# Shaping a nanobody against an AraC-type domain

The binder covers a patch of strands and adjoining loops, where a pair of glycines lies among hydrophobic side chains and a few acidic ones. This surface belongs to an AraC-type arabinose-binding/dimerisation domain-containing protein from Neisseriaceae, and the binder is a nanobody. None of these designs has been made or assayed; structures and binding effects alike are computed.

Target sequence: MKQYTLDPQALIGGVIAEDNDQQLVQLSLQRDNEIPVYETDAIVLLIVLNGSAQITTEKETIDTRGLQVVRLEPHEAHSIRALENHTNILVVKQLTHELVFSKKLRFGSCCL

Starting nanobody: DVQLVESGGGLVQAGGSLRLSCAASGFIFRYATMYWGRQAPGKGREWVSGIIVATGITAYASSVKGRFTISRDNAKNTLYLQMNNLKPEDTALYYCARRESVNSPIIYWGQGTQVTVSS

Numbering is sequential along each chain and follows no antibody scheme. At the start, binder Y35 and W47 cover target L11 and I12, while binder I52 and V102 lie against target G14. Binder R30 and K65 form salt bridges with target E18 and E34, respectively.

Each step alters the best nanobody so far, the incumbent. Replacements carry forward only when the variant takes its place.

## I52→H + T55→K

What do histidine and lysine do in CDR2?

Predicted affinity falls sharply. Binder I52 rests on target G14, and T55 grazes target Q23, V25 and Y38. The variant cannot be placed reliably, but polar groups may suit this largely nonpolar spot poorly.

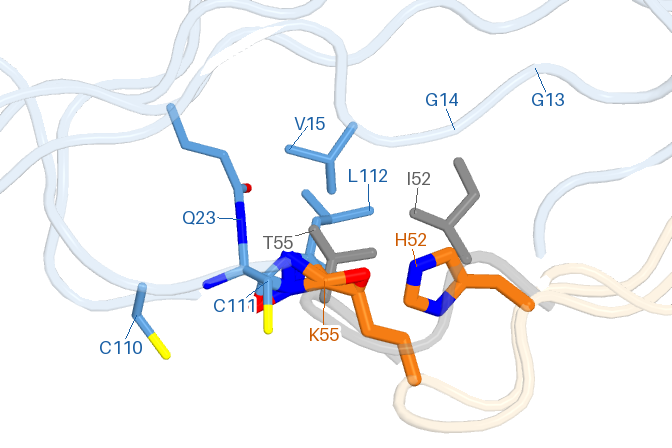
I52→H + T55→K near target G14 and Q23, with old side chains gray, new ones orange and target residues blue. Each close-up shows one of several predicted models, with close polar atoms joined by dashes; some don't hold up in repeat predictions, and the text doesn't count them.

## Y35→D + A59→Y

How does the binder fare with one tyrosine removed from CDR1 and another added to CDR2?

The pair is computed to be highly unfavorable. Binder Y35 hydrogen-bonds to the target L11 backbone, and A59 sits against target I12. No dependable binding mode emerges; aspartate might bury a charge, or the new ring might lack room.

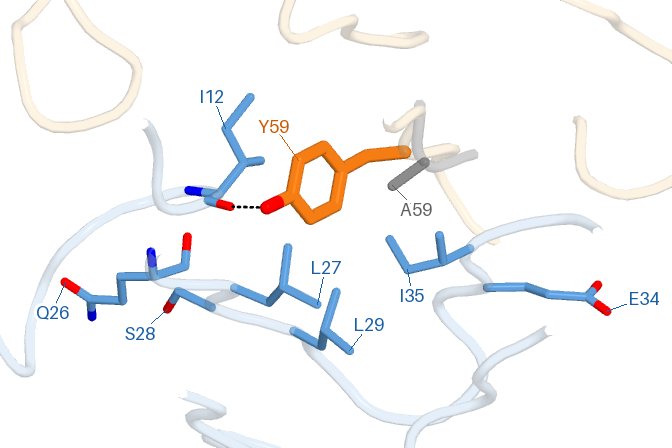
A59→Y beside target I12, L29 and I35.

## I52→V + I57→L

What happens when both CDR2 replacements stay aliphatic?

There is a predicted loss. Binder I52 meets target G14, while I57 leans on target I35 and Y38. The new contacts are uncertain, though the result suggests that length or branching matters beyond hydrophobicity.

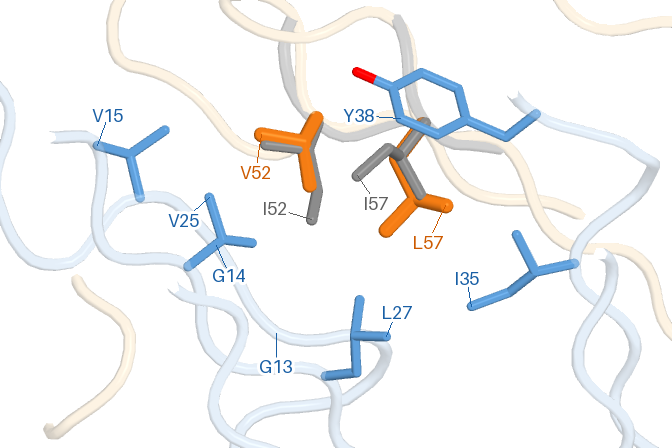
I52→V + I57→L, overlaid on the earlier pose, near target G14, I35 and Y38.

## R30→K + I52→Q

What comes of lysine in CDR1 and glutamine in CDR2?

Together they are predicted to diminish binding. They alter the salt-bridge partner of target E18 and the nonpolar cover over target G14. Without a trustworthy model of the complex, their effects cannot be traced to new contacts.

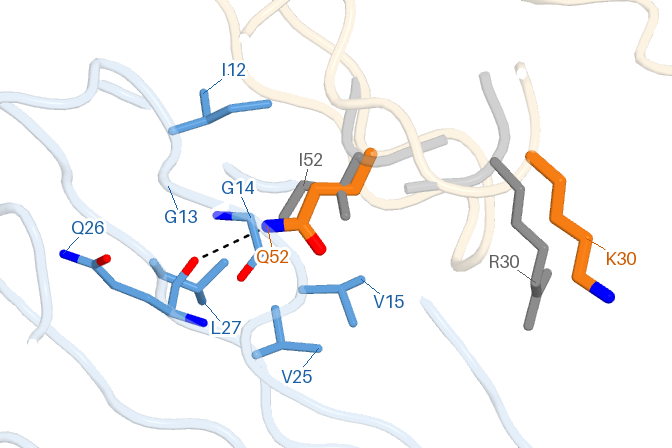
R30→K + I52→Q, with target G13, G14 and V25.

## R30→K + R99→K

How do lysines compare with arginines in CDR1 and CDR3?

Predicted affinity holds about level, and the incumbent stays. Binder K30 loses the salt bridge to target E18, and K99 only skims target D7, A10 and L11, whereas R99 presses on A10. Neither arginine seems essential, which points to glutamine as the likelier problem in the previous step.

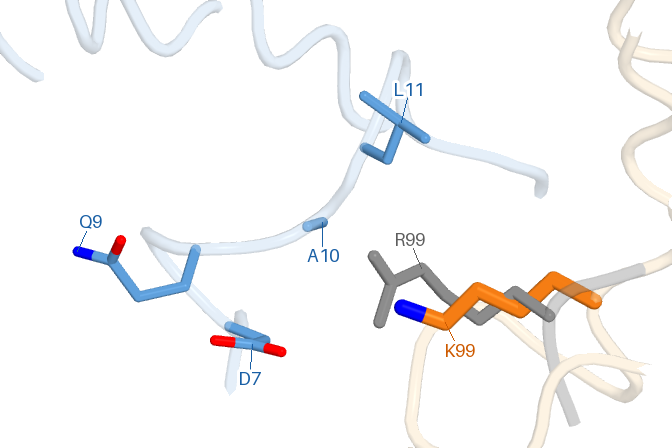
R99→K beside target D7, A10 and L11.

## T33→I + T55→V

What if threonines in CDR1 and CDR2 become purely hydrophobic residues?

Predicted affinity rises, making this the incumbent. Binder position 33 trades a hydrogen bond to the target G13 backbone for packing against G14. Binder V55 settles onto target Q23 and V25, which threonine only brushes. Closer nonpolar contact plausibly outweighs the lost bond, though the credit cannot be divided.

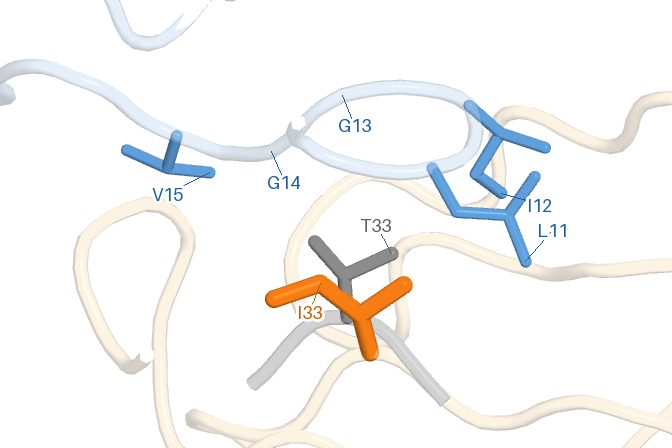
T33→I next to target I12, G13 and G14.

## I52→L + V55→S

What follows from leucine and serine in CDR2?

A large predicted loss follows. In the incumbent, I52 covers target G13 and G14, and V55 engages target Q23 and V25. The variant's placement is unresolved; leucine may fit the glycines less well, and serine offers little nonpolar surface.

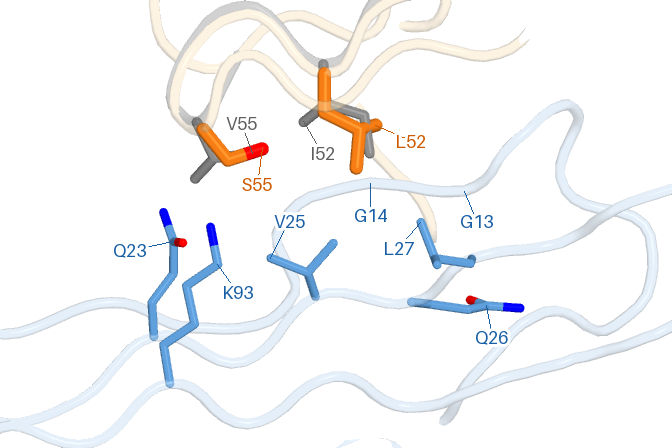
I52→L + V55→S near target G14, Q23 and V25.

## I33→T + P105→S

How does restoring T33 combine with replacing a CDR3 proline?

The combination is computed to be unfavorable. Binder T33 regains its hydrogen bond to the target G13 backbone but gives up packing on G14, and binder V102 loses contact with target G13 and I16. Position 105 has no lasting target contact either way, although removing proline could loosen CDR3.

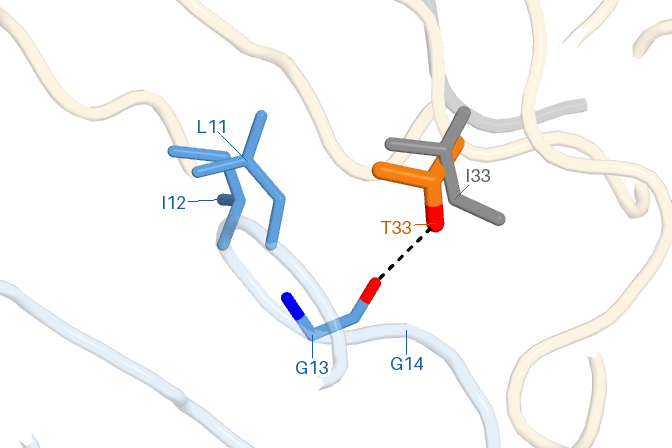
I33→T beside target G13 and G14.

## A59→Y + R99→I

What do a CDR2 tyrosine and a CDR3 isoleucine bring?

Predicted affinity falls steeply. Binder A59 and R99 contact target I12 and A10, respectively, and their successors cannot be located with confidence. Both variants containing Y59 fare badly, consistent with crowding, though neither isolates it.

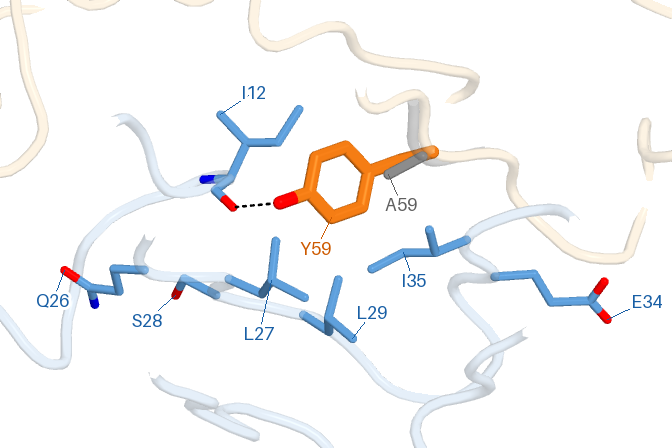
A59→Y among target I12, L27 and L29.

## G50→P + A59→G

What results from changing backbone freedom at two CDR2 positions?

The change is predicted to diminish binding greatly, and no clear bound arrangement appears. Binder G50 lightly touches target I12, against which A59 rests. Proline may distort the backbone, while glycine removes the contacting methyl group.

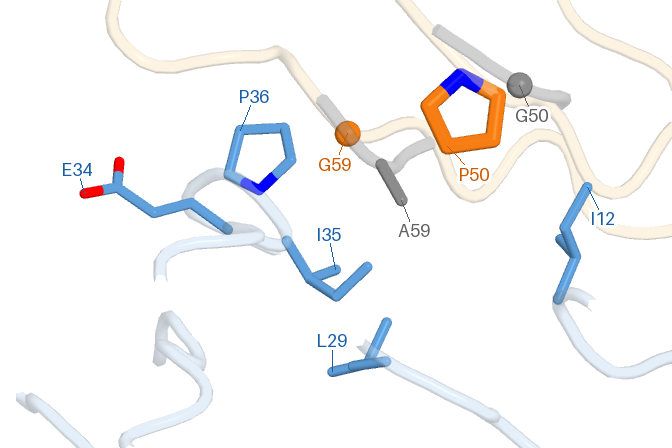
G50→P + A59→G near target I12 and E34.

## Y35→F + I57→F

How does phenylalanine serve in both CDR1 and CDR2?

The result is a large predicted loss. Binder F35 retains packing with target L11 but loses the hydrogen bond and the I12 contact. Binder F57 reaches target V25, L27 and Y38 in place of I35. Although binder N103 gains hydrogen bonds to the backbone of target T5 and D7, the backbone bond between binder Y60 and target E34 disappears, suggesting a shift in the nanobody's seating.

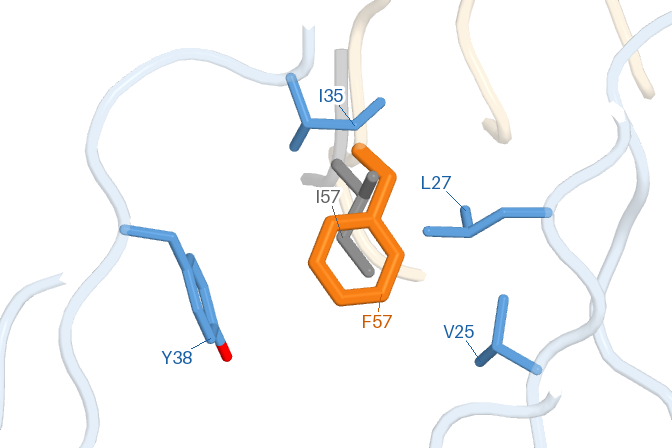
I57→F among target V25, L27, I35 and Y38.

## I52→M + V102→S

What about methionine in CDR2 with serine in CDR3?

This is computed to be strongly unfavorable. Binder I52 and V102 both cover target G13 and G14, with V102 also reaching I16. The new geometry is uncertain, but a flexible chain and a small polar group may cover the glycines poorly.

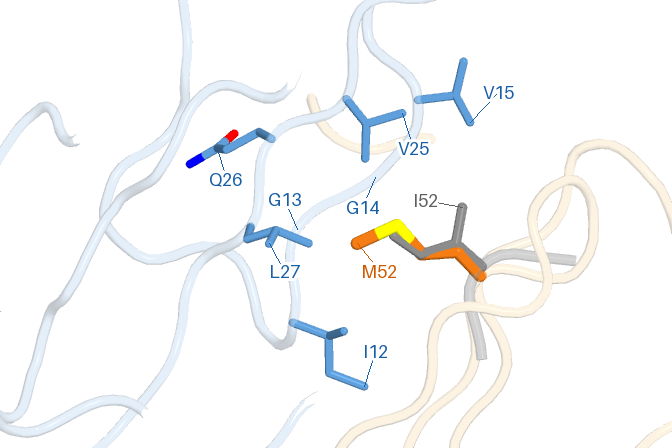
I52→M near target G13, G14 and V25.

## G56→E + N103→H

What is the effect of glutamate in CDR2 and histidine in CDR3?

They are predicted to boost binding, and both enter the incumbent. Binder E56 grazes target Y38, where glycine has no stable contact. Binder H103 brushes target T5 and I16, while asparagine brushes T5 and D7. Such light contacts do not explain the gain.

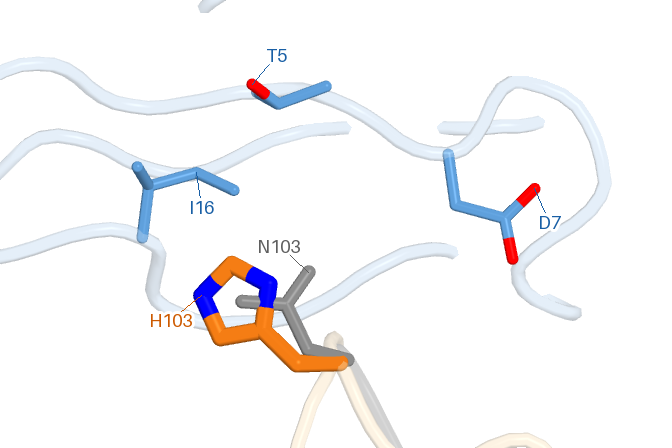
N103→H beside target T5, D7 and I16.

## Y35→I + V102→L

How do isoleucine in CDR1 and leucine in CDR3 fare?

Predicted affinity falls a long way. Binder I35 still meets target L11 but loses the backbone hydrogen bond and the I12 contact. Binder L102 keeps target G13 and G14 yet misses I16, so a longer side chain need not cover more.

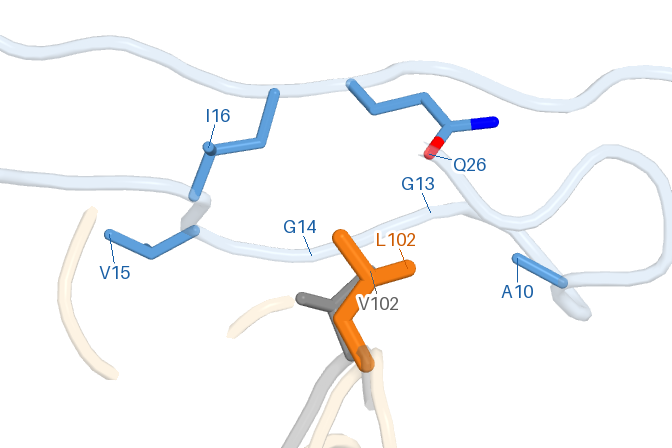
V102→L near target G13, G14 and I16.

## E56→D + A59→K

What happens with a shorter acid and an added lysine in CDR2?

The predicted loss is large, with no reliable complex to inspect. Binder E56 only skims target Y38, whereas A59 nestles against target I12. A long, charged chain at that nonpolar contact seems the likelier cause.

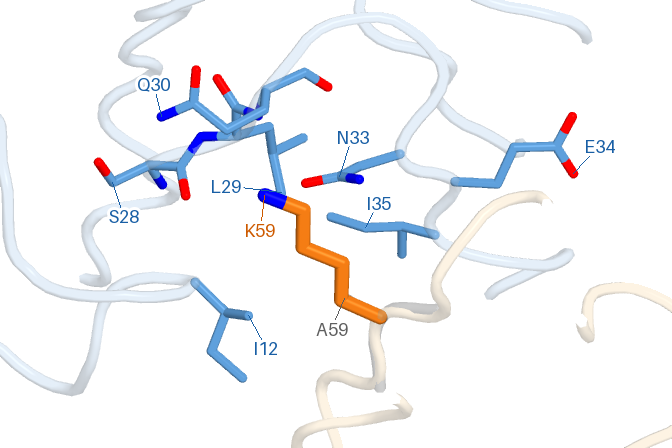
A59→K, superimposed on the earlier pose, near target I12, L29 and E34.

## E56→G + V102→G

What if a CDR2 and a CDR3 side chain both give way to glycine?

Doing so is predicted to diminish binding severely. Binder position 56 loses only a faint touch on target Y38, but position 102 lets go of target G13, G14 and I16. The missing valine probably matters more.

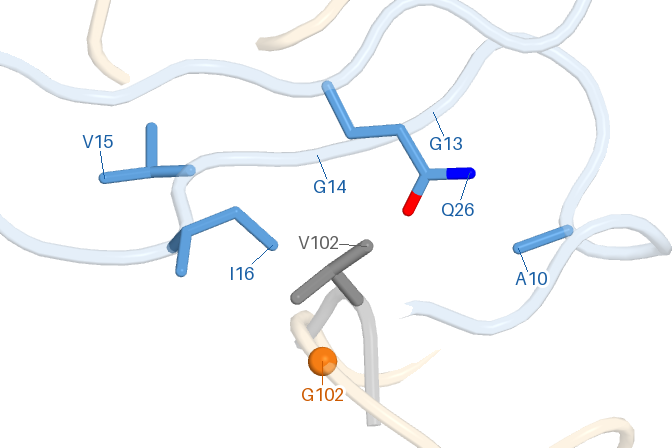
V102→G beside target G13, G14 and I16.

## Y35→L + A59→R

Where do leucine in CDR1 and arginine in CDR2 lead?

They are computed to be very unfavorable. Leucine cannot supply tyrosine's hydrogen bond to target L11, and arginine would bring bulk and charge toward target I12. Both explanations are tentative, since the variant's position is poorly defined.

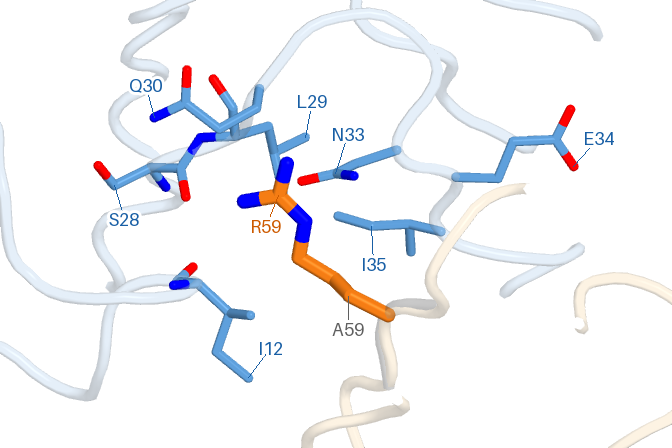
A59→R, laid onto the earlier pose, near target I12, L29 and N33.

## F29→S + Y35→W

What do serine and tryptophan do together in CDR1?

They bring a predicted gain, and the variant becomes the incumbent. Binder W35 lies against target L11 without tyrosine's hydrogen bond or I12 contact, and position 29 has no persistent target contact before or after. Elsewhere, binder Y31 now packs against target V15 and E18 and hydrogen-bonds to E18, while binder R99 loses its contact with target A10 and its bonds to the L11 and G13 backbone. CDR1 may have resettled, through either replacement or both.

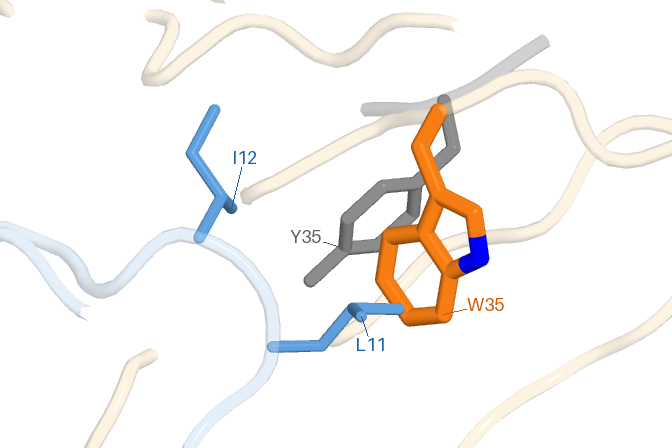
Y35→W beside target L11 and I12.

## F29→S + T33→I + Y35→W + T55→V + G56→E + N103→H

The best design overall carries these replacements. Its interface is modelled with confidence, and its predicted gain over the start is large.

Final nanobody: DVQLVESGGGLVQAGGSLRLSCAASGFISRYAIMWWGRQAPGKGREWVSGIIVAVEITAYASSVKGRFTISRDNAKNTLYLQMNNLKPEDTALYYCARRESVHSPIIYWGQGTQVTVSS

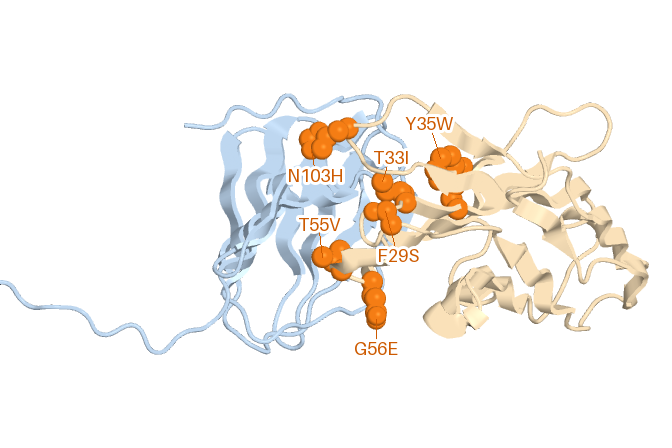
The final complex, with the target pale blue, the binder pale orange and side chains that differ from the start as orange spheres.

The predictions favor branched hydrophobic side chains over the target's I12–I16 stretch, supplied by binder I33, I52 and V102. The glycines there presumably let them approach closely. Binder V55 and I57 extend this cover to target V25, I35 and Y38. Against target L11, the models prefer tryptophan or tyrosine at binder position 35, alongside W47; tyrosine's hydrogen bond appears dispensable when the larger ring is present.

Polar contacts surround that core in the favored design. Binder R30 and Y31 engage target E18, binder Y60 and K65 hold target E34, and binder H103 hydrogen-bonds to the target I16 backbone.

Because replacements come in pairs, rules for single positions remain inferences. Still, the predictions favor keeping binder G50, I52, I57, A59 and V102. They argue against bulk or charge at position 59, aliphatic or acidic residues at 35, and the assumption that one hydrophobic side chain can stand in for another.